The binder covered a largely helical surface, bordered by strands and loops, on a HicB family protein from Lachnospiraceae. Alanines and phenylalanines lay there among positively charged side chains.

Target sequence: MPRVNLSISQELYEQIEKAAKKENVTANYFICEMLEEKFGKKVVYDYGAAIASMISEARKIEGEFTLSDLETFSDVNTVIKDYKISETPAQVRARLGKMFNEAVRRGNVKGVERATVVRNGEEQLKFLSRAAVYINKAGKTRKNS

Starting minibinder, 63 residues: GEEQIEALKKVLDENGPKSVSEQIRIFRKRFPEVSEAEAREMIREILRLDYGLNEKFIEEYLQ

Every structure and outcome described here was computed, and none was measured. Each variant was compared with the reference, the best design up to that point, and substitutions were carried forward only where stated.

## Variant 1: P17→N

For the P17→N variant, the interface was predicted to bind better. Proline and asparagine at this loop position both made a backbone hydrogen bond to target Q91, so the contacts did not explain the gain. N17 entered the reference.

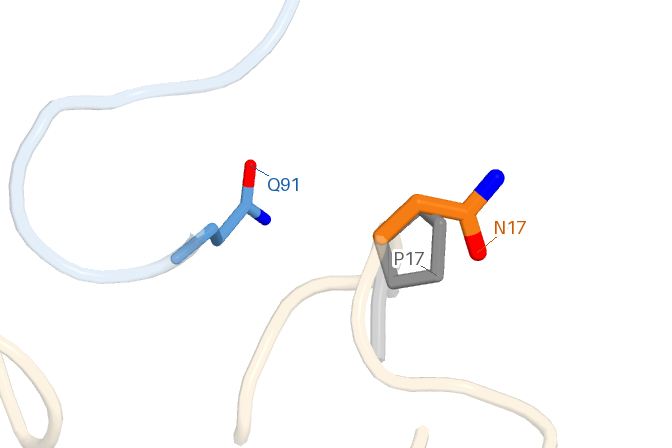
P17→N beside target Q91, with the old side chain gray, the new one orange and target residues blue. Here and below, any dashes link polar atoms that lie close in one sampled model; the text counts only contacts that most of the models share.

## Variant 2: A7→I, L49→D, Y51→F, L53→F

The computed verdict on A7→I, L49→D, Y51→F and L53→F was a large loss. A7 had made no lasting contact, but L49 had rested against target F127, Y51 against target A94 and K98, and L53 against target F73 and A94. The variant could not be placed reliably. Disturbed nonpolar packing was a plausible cause, though no single substitution could be blamed.

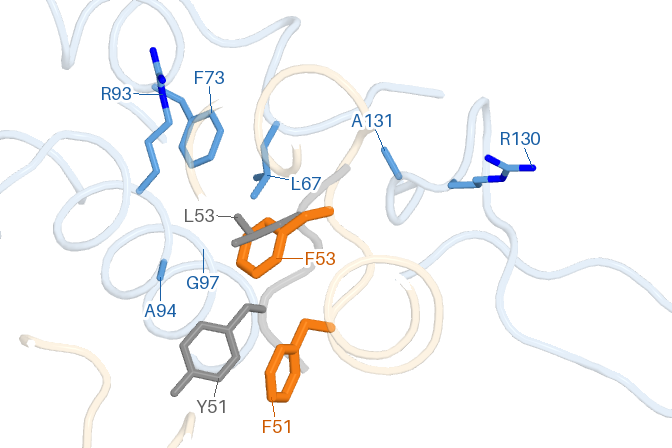
L53→F and Y51→F with target F73, R93, A94 and G97.

## Variant 3: R48→M, F57→D

The modeled complex suggested that R48→M with F57→D tightened binding. In helix 3, methionine preserved packing against target F127 and lay against target R130, removing a positive charge from beside that arginine. In helix 4, aspartate traded packing against target F73 and R93 for a salt bridge to the latter. Both changes appeared to suit a basic surface, although their contributions were not separated. E55 lost its contact with target R130. Both substitutions joined the reference.

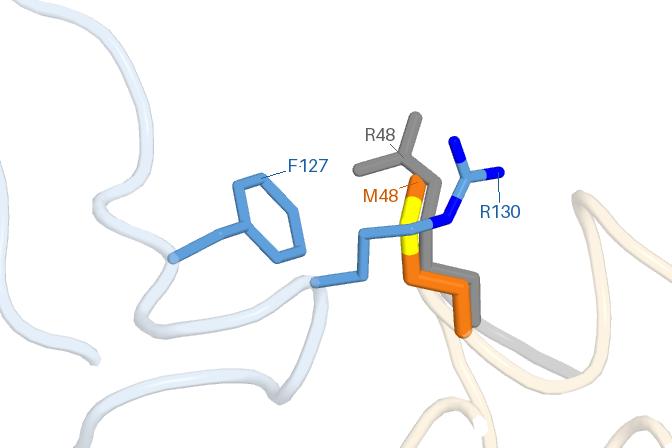
R48→M with target F127 and R130.

## Variant 4: G16→S, M48→Y, D50→W, Y51→L

The predicted effect of G16→S, M48→Y, D50→W and Y51→L was a large reduction in binding. All four original residues had touched the target, D50 through a backbone hydrogen bond to target N101 and a salt bridge to target R105. Tryptophan could not supply that charge, but without a dependable model the cause remained unresolved.

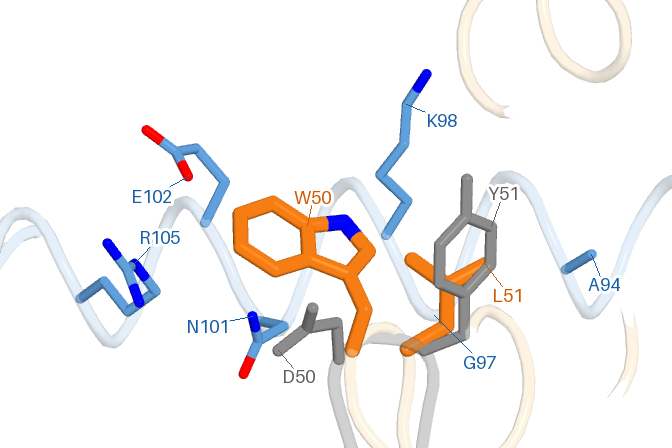
Y51→L and D50→W with target A94, K98, N101 and R105.

## Variant 5: N54→I

With N54→I, the interface was expected to bind far worse. N54, in the loop between helices 3 and 4, had lain against target A131, and the variant found no convincing placement. The loop may have needed asparagine's polarity or its tolerance of unusual backbone angles.

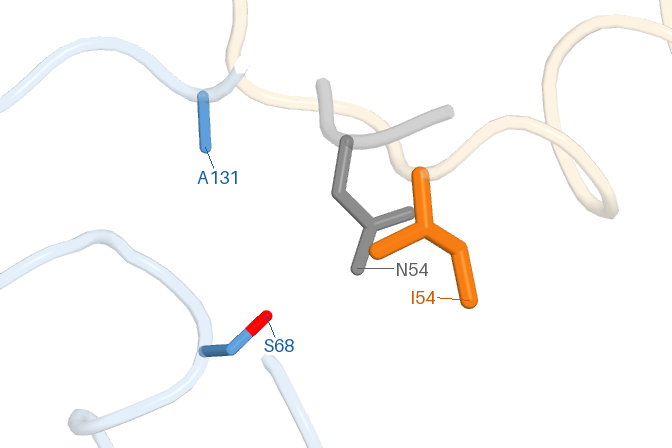
N54→I with target S68 and A131.

## Variant 6: K18→S

For K18→S, the computed verdict was a loss. This loop residue had formed a backbone hydrogen bond to target Q91, which serine only grazed. The side chain may therefore have helped to position the backbone.

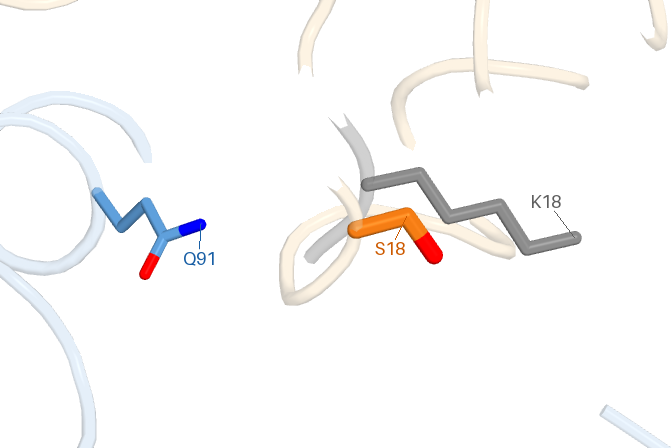
K18→S beside target Q91.

## Variant 7: Y61→I

Modeling suggested that Y61→I greatly loosened binding. From helix 4, tyrosine had spanned target A90, Q91 and A94, whereas isoleucine reached only the first. The binder shifted: L49 exchanged its backbone hydrogen bond to target R114 for one to target A132, M48 left target F127, and Y51 moved from target A94 toward G97. The broad ring had apparently helped to seat the whole binder.

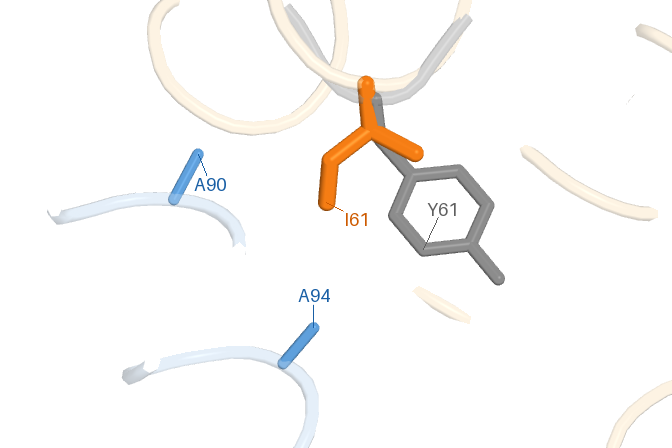
Y61→I with target A90 and A94, the old binder superimposed on the new pose.

## Variant 8: Y51→F

Against the reference, the predicted effect of Y51→F was a reduction in binding. Both rings lay against target A94 and K98, so the contacts gave no explanation. The tyrosine hydroxyl, the only chemical difference, seemed to contribute.

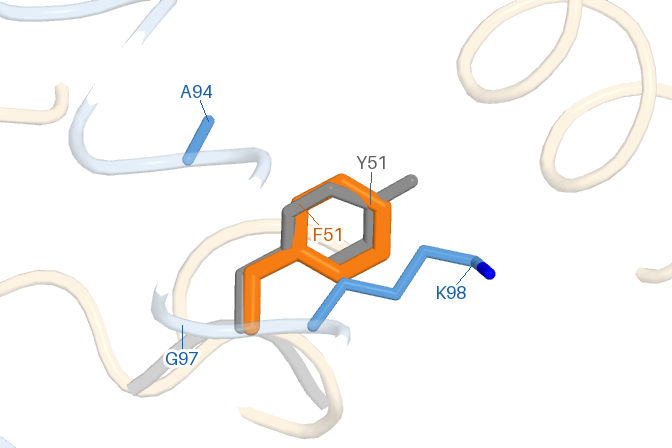
Y51→F with target A94, G97 and K98.

## Variant 9: L53→F

The L53→F variant was predicted to bind far worse. Leucine had reached from its loop to target F73 and A94, but phenylalanine yielded no trustworthy complex. Since both are nonpolar, size or shape probably decided the fit. This substitution alone could have accounted for the loss in variant 2.

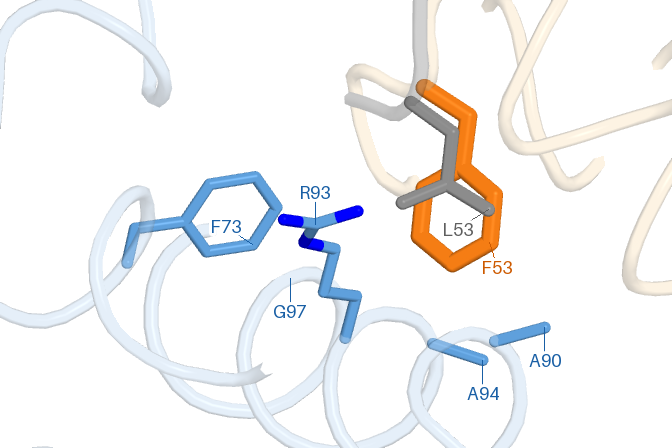
L53→F with target F73, A90, R93 and A94.

## Variant 10: G16→N, L53→N

The computed verdict on G16→N with L53→N was a heavy loss, with the binder's position left uncertain. G16 had made a backbone hydrogen bond to target Q91. A polar amide probably replaced leucine poorly against target F73 and A94, although either substitution could have contributed.

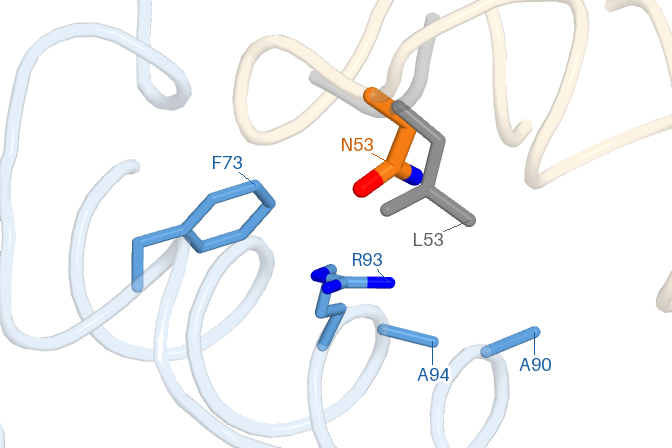
L53→N with target F73 and A94, superimposed on the earlier pose.

## Variant 11: D57→V, E60→F

The model indicated that D57→V with E60→F loosened binding sharply. D57 had paired with target R93, and E60 had rested on target A90. No reliable arrangement emerged. Removing two acids from helix 4 plausibly spoiled its match to the basic surface.

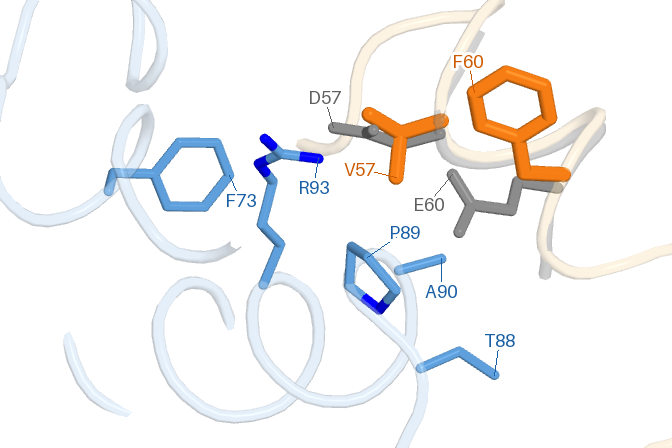
D57→V and E60→F with target F73, A90 and R93, superimposed on the earlier pose.

## Variant 12: L53→G

The expected effect of L53→G was a large reduction in binding. Glycine offered no side chain to target F73 and A94, and the complex was poorly defined. With larger, polar and smaller replacements all disfavored, the site appeared to need a nonpolar group of about leucine's size.

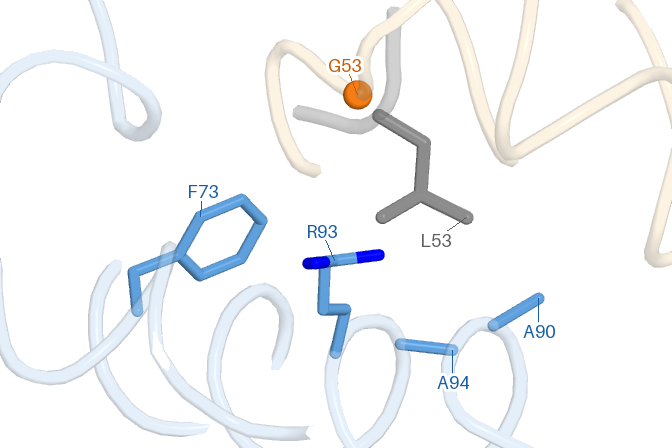
L53→G with target F73 and A94, superimposed on the earlier pose.

## Variant 13: Y51→L, E55→A

With Y51→L and E55→A, the interface was computed to bind far worse and had no dependable geometry. Y51 had covered target A94 and K98, while E55 had only brushed target S129 and R130. Loss of the ring was the likelier cause, though it was not isolated.

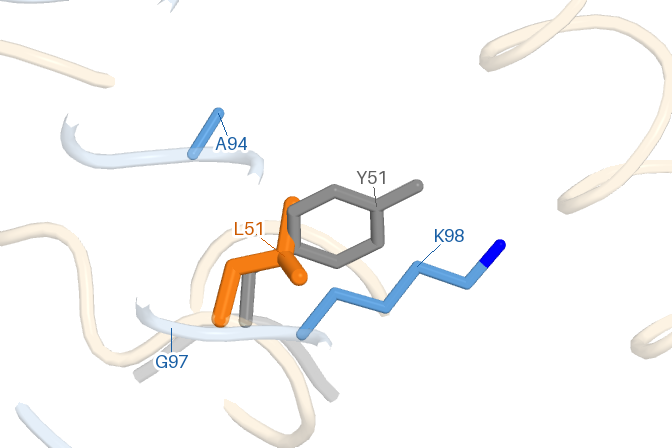
Y51→L with target A94, G97 and K98.

## Variant 14: N17→D, E45→K, E55→D, Y61→F

The predicted verdict on N17→D, E45→K, E55→D and Y61→F was a large loss. Position 17 gave up packing against target E87 and merely skimmed target Q91, while position 45 had no stable contact before or after. F61 retained target A94 but lost target A90 and Q91. D55 gained a salt bridge to target R130, which apparently could not offset the other changes.

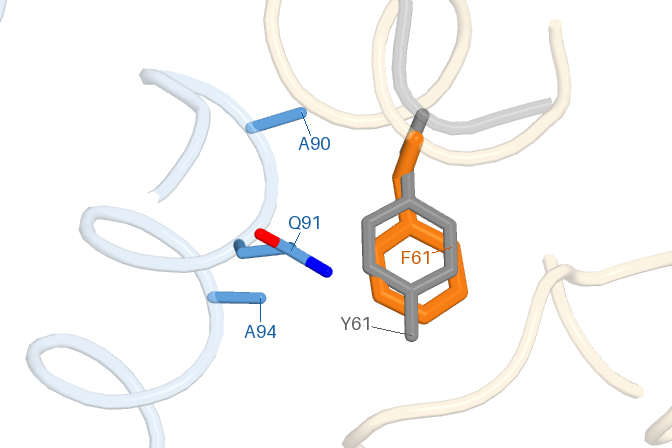
Y61→F with target A90, Q91 and A94.

## Variant 15: D50→Y, D57→F, E60→S, Y61→F

Modeling suggested that D50→Y, D57→F, E60→S and Y61→F greatly weakened binding, leaving no credible placement. Three acids disappeared, including the partners of target R105 and R93, along with the hydroxyl of Y61. Poorer charge complementarity was a reasonable but unproven explanation.

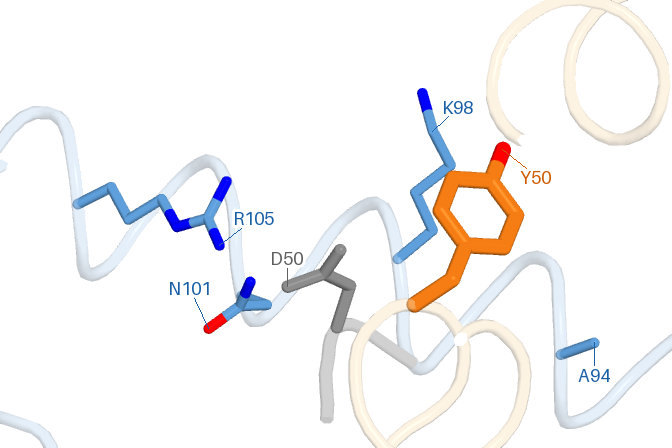
D50→Y with target K98, N101 and R105, superimposed on the earlier pose.

## Variant 16: E60→P

The computed effect of E60→P was a steep reduction in binding. Glutamate had leaned on target A90, which proline scarcely reached, although D57 gained contact with target F73. Proline lacks a backbone amide hydrogen and may have distorted helix 4, and the lost charge may also have mattered.

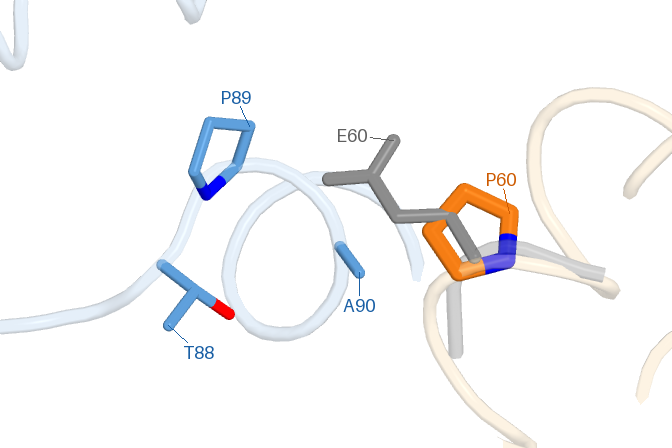
E60→P with target T88, P89 and A90.

## Variant 17: G16→Y, S19→P, L49→V, E60→R

For G16→Y, S19→P, L49→V and E60→R together, the interface was predicted to bind better. Y16 replaced glycine's backbone hydrogen bond to target Q91 with packing against target Y47, E87 and R95. P19 lightly touched target Q91, where serine had made no persistent contact. V49 kept the backbone hydrogen bond to target R114 but lost target F127, and R60 only grazed target A90. Elsewhere, E55 settled against target R130. The new aromatic packing was a plausible source of the gain, though it was not tested alone. All four substitutions were carried forward.

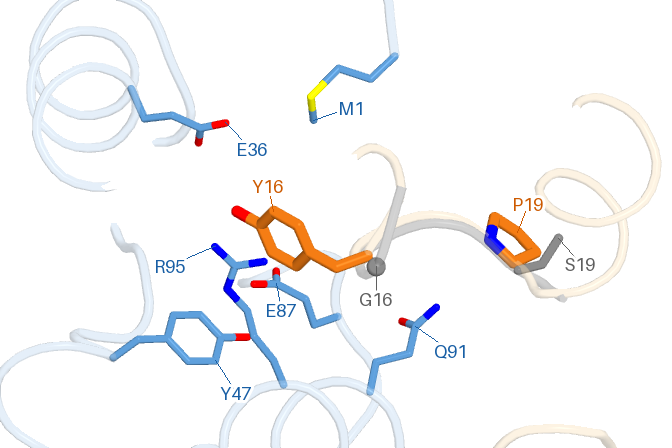
G16→Y and S19→P with target Y47, E87, Q91 and R95, the old binder superimposed on the new pose.

## The resulting design

Variant 17 was the best overall and was predicted to bind far better than the starting design. It carried G16→Y, P17→N, S19→P, R48→M, L49→V, F57→D and E60→R.

Final sequence: GEEQIEALKKVLDENYNKPVSEQIRIFRKRFPEVSEAEAREMIREILMVDYGLNEKDIERYLQ

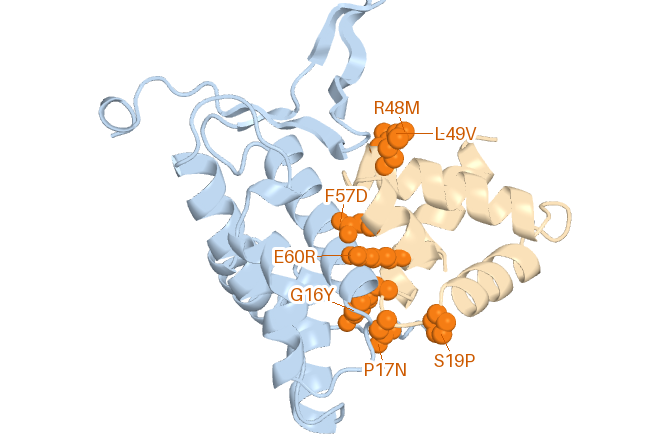
The final complex, with the target pale blue, the binder pale orange and side chains that differ from the start as orange spheres.

## What the predictions favored

The predictions favored a closely fitted center around target A94: leucine at binder position 53, also meeting target F73, and tyrosines at 51 and 61. In the binder's loops, they preferred N54 to isoleucine, K18 to serine and N17 to proline.

Around that center, the favored design matched target bases with acids, pairing D13 with target R95 and K98, E55 with target R130, and D57 with target R93. Uncharged M48 covered target F127, and Y16 extended the interface to target Y47. Backbone hydrogen bonds joined K18, V49 and D50 to target Q91, R114 and N101, respectively.

The changes to avoid were resizing L53, trimming Y51 or Y61, and placing proline at binder position 60, where arginine was tolerated in combination. Variants that removed D50 or D57 were also strongly disfavored, although each carried other substitutions.